Researcher: A tryptophan sits on a strand at the binding site of our target, an AtuA-like ferredoxin-fold domain-containing protein from Actinomycetes. Facing it is a 94-residue helical minibinder.

Target: MGPTRRAPLGLIAGARSGDKGGSANVGLWVHTDEQWRWLANTLTVEFLKELLPETAELDVTRHVLPNLRALNFVIEGILGQGVAYQARFDPQAKGLGEWLRSRHVDIPETLL

Starting binder: PSPKEVRKAAKRILRLLKKIQKVIKKLDKDEEDKKLLRKIKKLIKKAYNLIKEGSAKDPDFKEKLLYFVSGNLFAAFVASVLIDQLEVEEAKNN

Modeller: That is target W29, which binder helix 4 covers, while helices 1 and 2 meet target L65, N67 and L68. All structures and binding changes here come from computation, with nothing measured in a lab.

Researcher: What does the swap I40Q do on binder helix 2?

Modeller: Predicted affinity is higher. Isoleucine only grazes target N67, whereas glutamine hydrogen-bonds to it, as does the backbone of binder L37. An amide plausibly suits this polar partner. This variant becomes the best design so far.

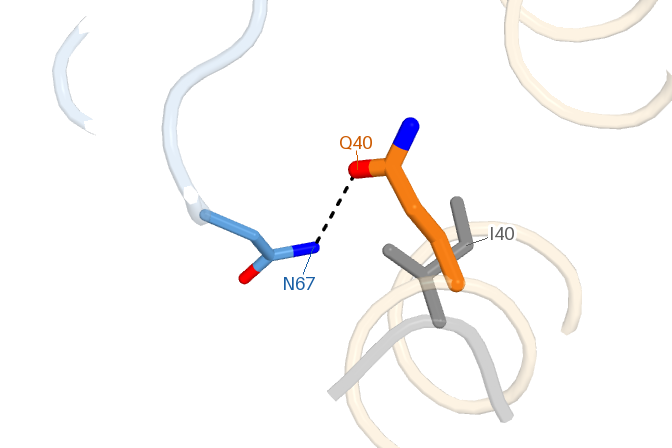
I40Q beside target N67, with the old side chain gray, the new one orange and target residues blue. Throughout, dashed lines are the polar contacts of just the one model drawn; the discussion ignores those that don't recur across predictions.

Researcher: And I24L on helix 1 with F77Y on helix 4?

Modeller: Computed binding goes down. Position 24 still rests on target L65. Tyrosine adds hydrogen bonds to the target backbone at L28 and L71, but loses phenylalanine's packing against L65 and A70. Binder S80 also loses target W29.

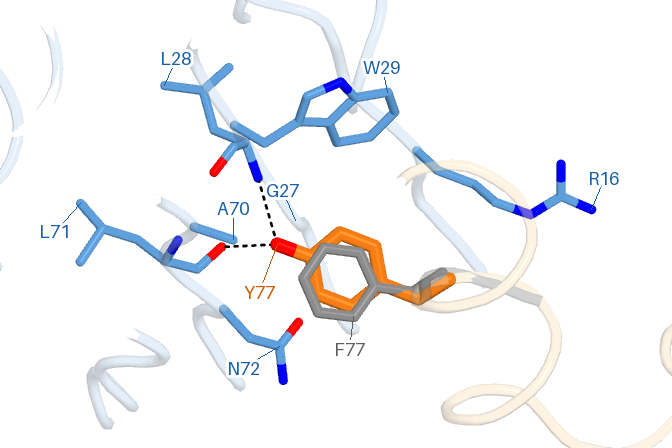
F77Y with target L28, W29 and L71.

Researcher: What about D28P on helix 1 and L66F on helix 3?

Modeller: The modelled interaction gets much weaker, with no reliable placement of the binder. D28 had hydrogen-bonded to target H63, while L66 hardly reached target R16. Proline cannot keep that bond and may distort the helix, though neither swap is isolated.

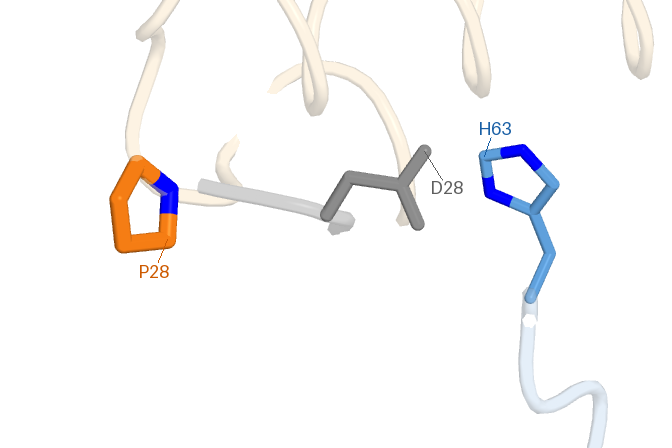
D28P near target H63, with the variant laid onto the earlier pose.

Researcher: How does I44F on helix 2 fare?

Modeller: It is predicted to be deleterious. Both side chains lie against target N67 and L68, so the contacts don't explain the drop.

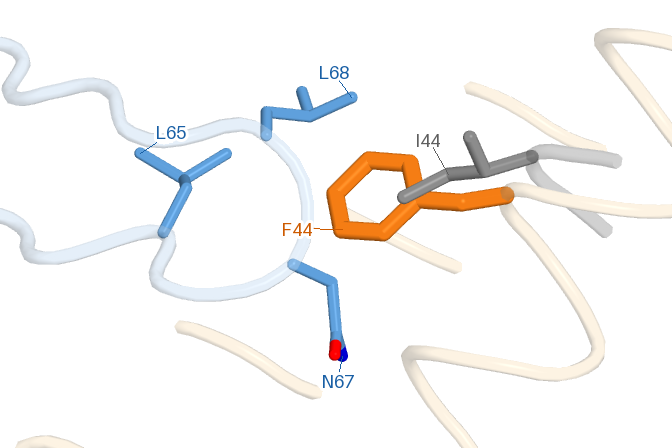
I44F with target L65, N67 and L68.

Researcher: And K41R on the same helix?

Modeller: That swap is predicted to be neutral. Arginine keeps lysine's contact with target N67 and adds a hydrogen bond, perhaps redundant beside those from binder Q40 and L37. K41 stays.

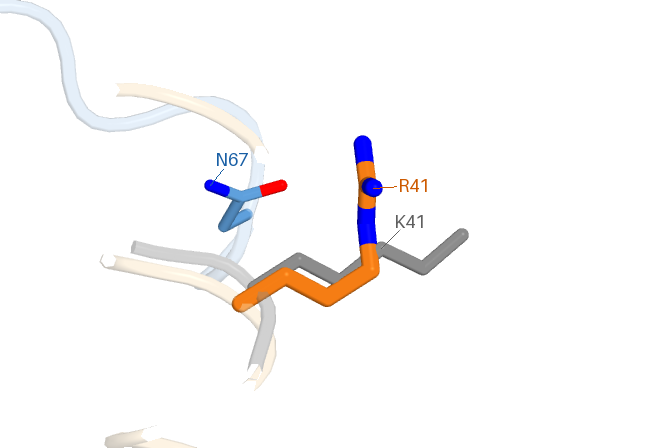
K41R beside target N67.

Researcher: What happens with S80Y on helix 4?

Modeller: Predicted affinity is lower. Tyrosine still touches target R16 and W29 but lacks serine's hydrogen bond to R16, and binder F77 loses target L65. The ring may crowd this spot.

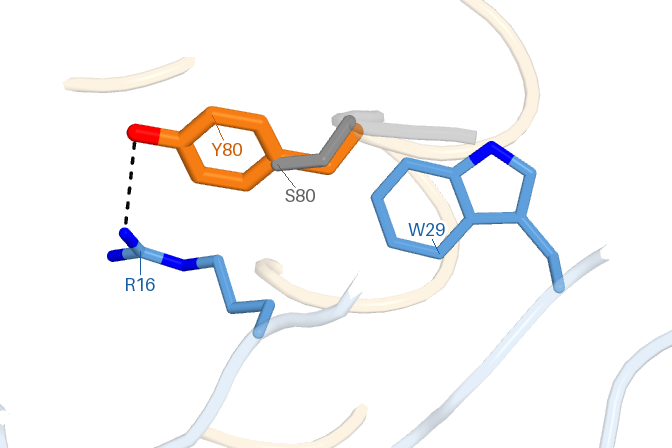
S80Y with target R16 and W29.

Researcher: How about L73A with F77Q, both on helix 4?

Modeller: The modelled interaction gets weaker. Alanine keeps target G18 and trades D19 for N25, while binder I24 gains target H63. Glutamine hydrogen-bonds to target N72 and the L71 backbone but gives up W29, L65 and A70. Polar bonds seem a poor exchange for that packing, though alanine may contribute.

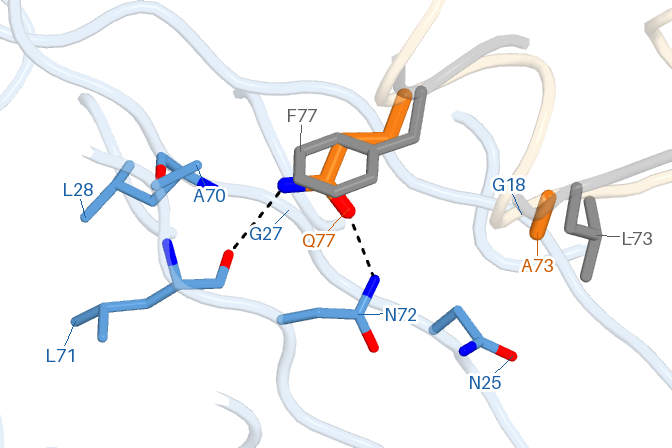
F77Q and L73A with target G18, N25, L71 and N72.

Researcher: And K41L with F77W?

Modeller: Computed binding goes down sharply, and the binder sits differently. Position 41 loses target N67, and tryptophan merely brushes target L65. The double ring may be too large for phenylalanine's place, but either swap could be responsible.

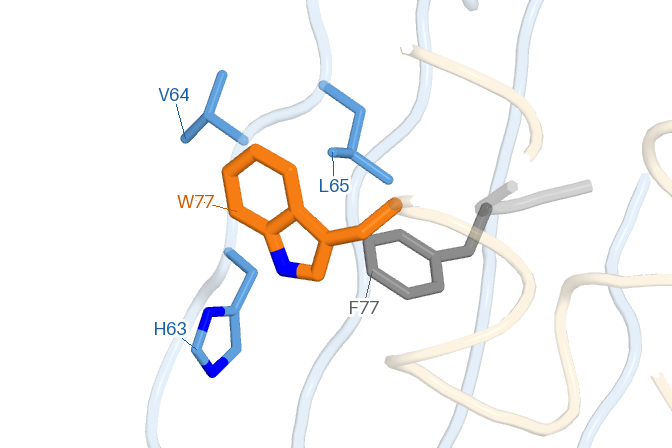
F77W near target H63, V64 and L65, with the old binder laid onto the new pose.

Researcher: What of Q40S, F77T and, further along helix 4, D84F?

Modeller: Predicted affinity is far lower, and no dependable pose emerges. The swaps replace the amide bonded to target N67, the ring against target W29, and the aspartate bonded to W29 and H31. Their effects cannot be separated.

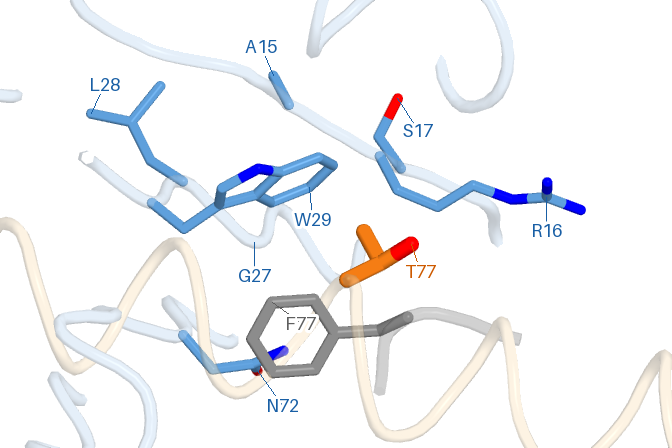
F77T near target G27, W29 and N72, with the variant laid onto the earlier pose.

Researcher: What does F77Y do alone?

Modeller: It is predicted to be strongly deleterious. Tyrosine again bonds to the target backbone at L28 and L71 and loses L65 and A70. Accommodating its hydroxyl probably pulls the ring from those nonpolar partners. The contacts don't explain why the drop is smaller alongside I24L.

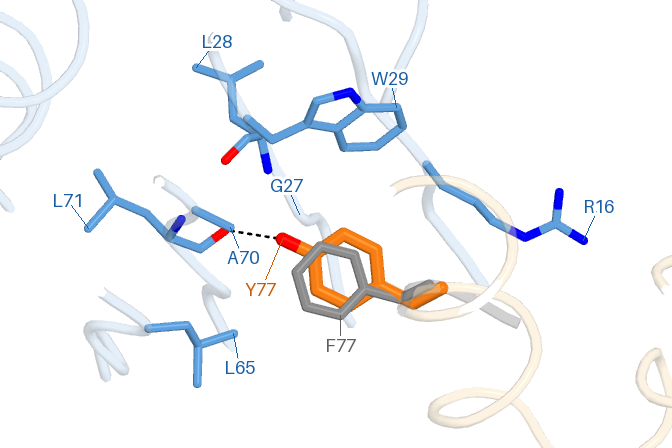
F77Y with target L28, L65, A70 and L71.

Researcher: And Q40H, F77N and L82M together?

Modeller: The modelled interaction gets far weaker, leaving the binder's placement uncertain. L82, on helix 4, only skimmed target L68, so replacing the F77 ring or the Q40 bond to target N67 seems the likelier cause.

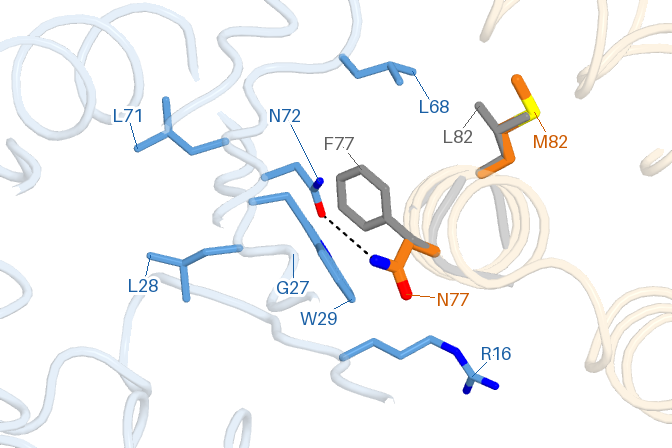
F77N and L82M with target W29, L68 and N72.

Researcher: How does a variant with I24E, F77L and L82F compare?

Modeller: Computed binding goes up, making this the best design so far. Glutamate still leans on target L65. Leucine keeps target G27, W29 and N72 but loses L65 and A70, while F82 settles against target L68. That added hydrophobic contact may help, but the three swaps share the result and all carry forward.

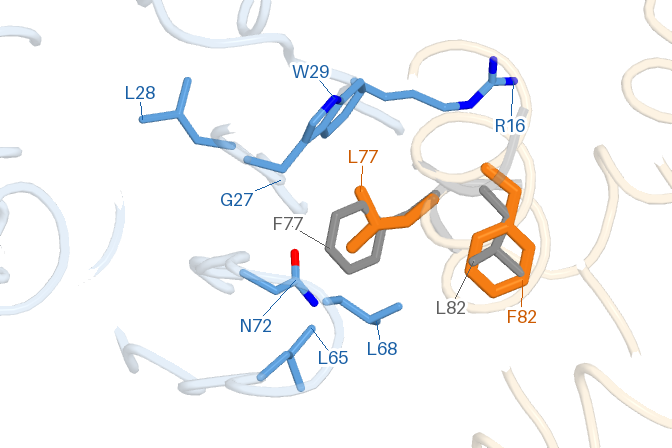
F77L and L82F with target G27, W29, L68 and N72.

Researcher: From there, what about D28T, L73W and D84W?

Modeller: Predicted affinity is lower. Position 28 loses its faint touch on target H63. W73 trades target G18 and K20 for R16 and S17, and hydrogen-bonds to N25. W84 reaches target A13 and G14 but forfeits the bonds to W29 and H31, and binder S80 stops packing against target R16. The new contacts apparently don't repay the losses.

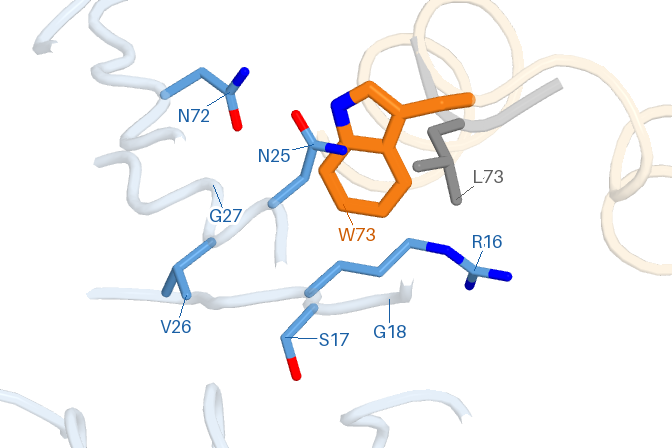
L73W with target R16, S17, G18 and N25.

Researcher: And A76E, V81M and D84M, all on helix 4?

Modeller: Computed binding goes down a long way. E76 adds a salt bridge to target R16, and M81 extends from target W29 to L68 and A70. However, M84 cannot keep aspartate's hydrogen bonds to target W29 and H31, and binder S80 again loses its packing with R16. Those losses may outweigh the gains.

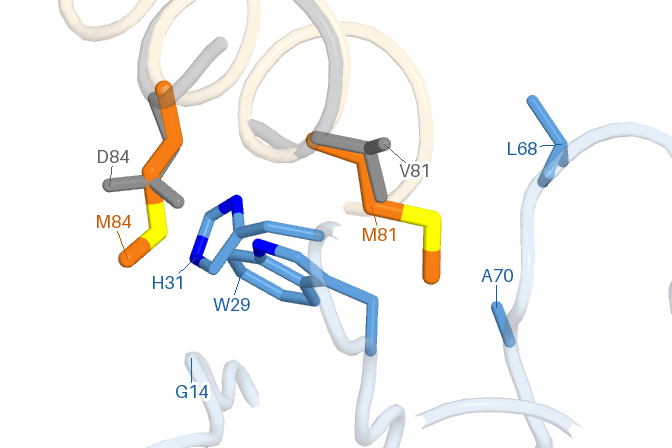
D84M and V81M with target W29, H31, L68 and A70.

Researcher: What do E24I, D28S and A76W give?

Modeller: The combination is predicted to be highly deleterious. I24 adds target H63, S28 makes only glancing contacts, and W76 stays on target R16. Binder E31 gains target R62 and V64, and binder L37 gains P66, but L77 leaves target G27, W29 and N72. Bulk at 76 may lever helix 4 away.

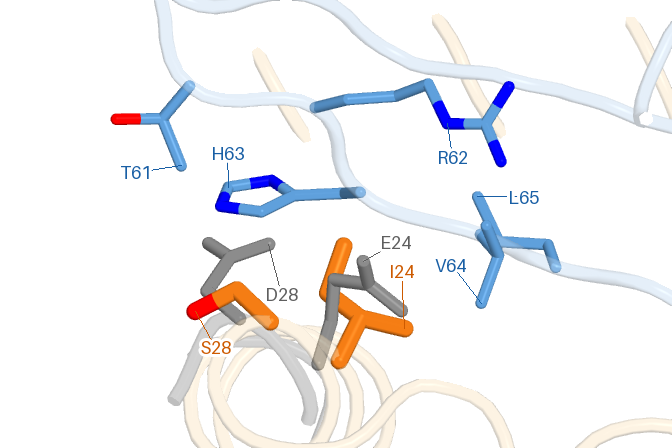
E24I and D28S near target H63 and L65, with the old binder laid onto the new pose.

Researcher: How about Q40N with L77Q?

Modeller: Predicted affinity is much lower, with no trustworthy pose. Asparagine may be too short to bond to target N67, and glutamine puts a polar group where leucine met target G27 and W29.

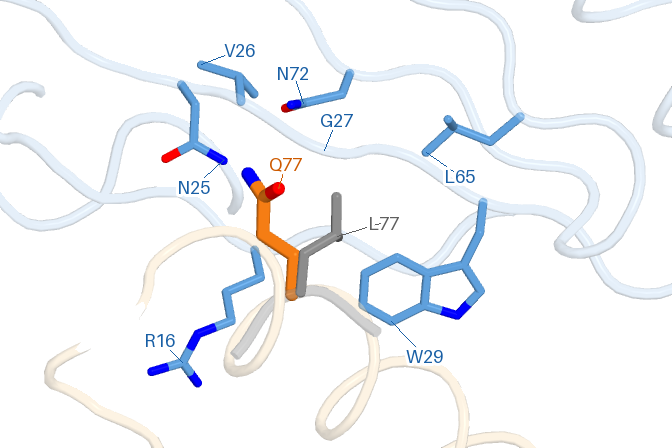
L77Q near target G27, W29 and N72, with the variant laid onto the earlier pose.

Researcher: And L73S with S80V?

Modeller: The modelled interaction gets weaker. Leucine covered target G18, K20 and N25, whereas serine scarcely reaches N25. Valine keeps the packing with target R16 and W29 but has no hydroxyl to bond to R16. Either loss could matter.

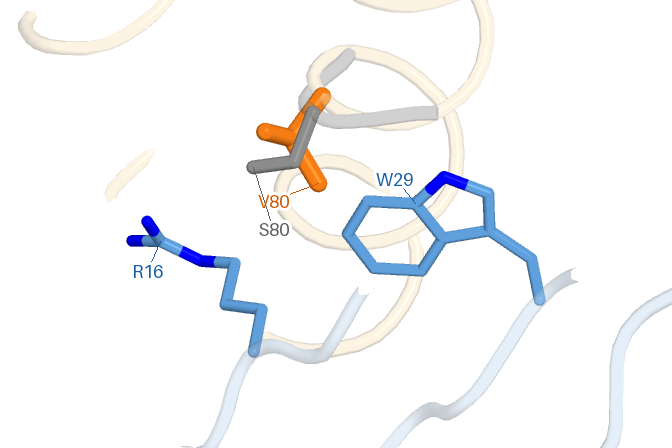
S80V with target R16 and W29.

Researcher: What happens with E24Q and L77F?

Modeller: The modelled interaction gets stronger, and this becomes the best design so far. Q24 keeps target L65 and hydrogen-bonds to the V64 backbone, plausibly because an amide can donate where glutamate cannot. F77 regains target L65 and A70, and binder D28 rests against target H63. Target R16 loses its contact with binder A76 and its bond to S80, apparently a tolerable cost.

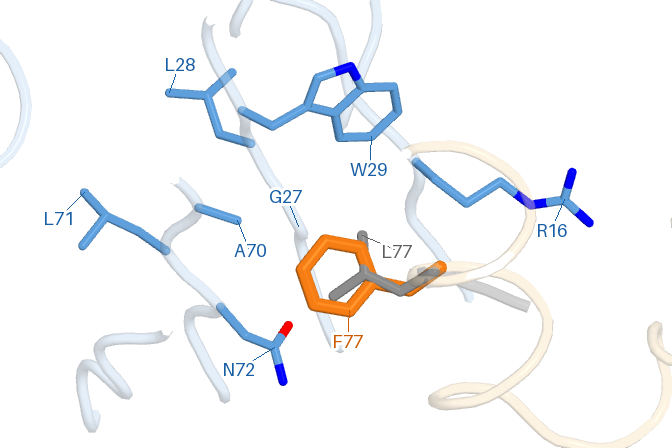
L77F with target G27, W29, A70 and N72.

Researcher: And Q24M, D28N and, on helix 2, L37E?

Modeller: Computed binding goes down steeply. The three positions lose their hydrogen bonds to target V64, H63 and N67 respectively, and binder V81 loses target L68. Binder K41 gains packing with N67 and S80 regains its bond to target R16, seemingly too little compensation.

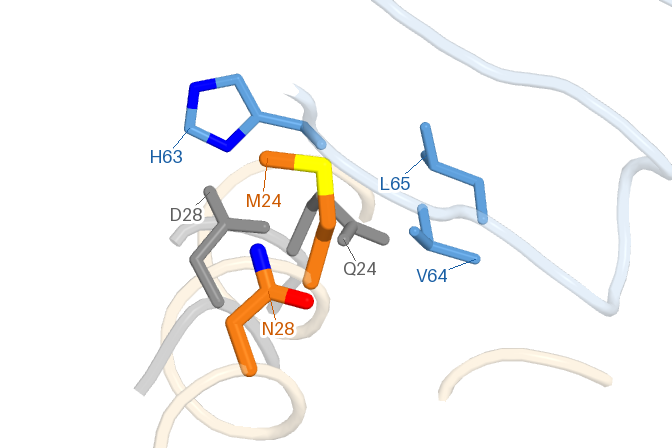
Q24M and D28N with target H63, V64 and L65.

Researcher: Which variant ranks highest overall?

Modeller: The one carrying I24Q, I40Q and L82F relative to the start. Its predicted affinity is far higher, and its interface is modelled with confidence.

Final binder: PSPKEVRKAAKRILRLLKKIQKVQKKLDKDEEDKKLLRKQKKLIKKAYNLIKEGSAKDPDFKEKLLYFVSGNLFAAFVASVFIDQLEVEEAKNN

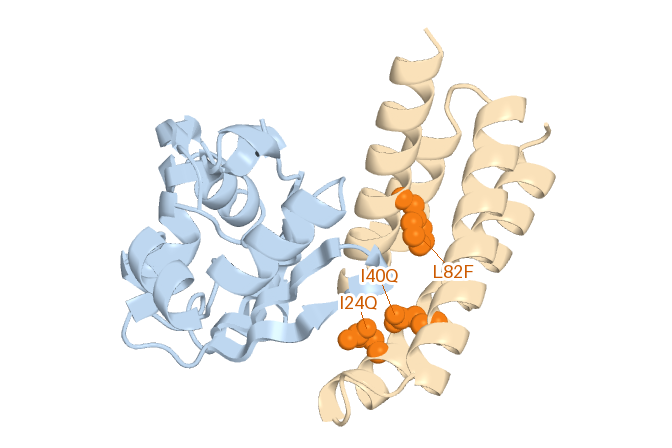
The final complex, with the target pale blue, the binder pale orange and side chains that differ from the start as orange spheres.

Researcher: So what does this target want from a binder?

Modeller: The predictions favor a hydrophobic face on helix 4, centred on F77 against target G27, W29, L65, A70 and N72. Leucine is tolerated there in one combination, but every variant with tyrosine, tryptophan or a polar side chain at 77 fares worse. Binder L73 covers target G18 to K20, F74 meets target L65, and I44, V78, V81 and F82 surround target L68.

Around that face, they favor hydrogen bonds: binder Q24 to the target V64 backbone, D28 to target H63, Q40 and the L37 backbone to target N67, and D84 to target W29 and H31. They disfavor phenylalanine at 44 and tyrosine at 80. On the less certain evidence of combined swaps, they also favor keeping 76 small and avoiding proline at 28, very small or bulky residues at 73, and hydrophobic replacements for D84.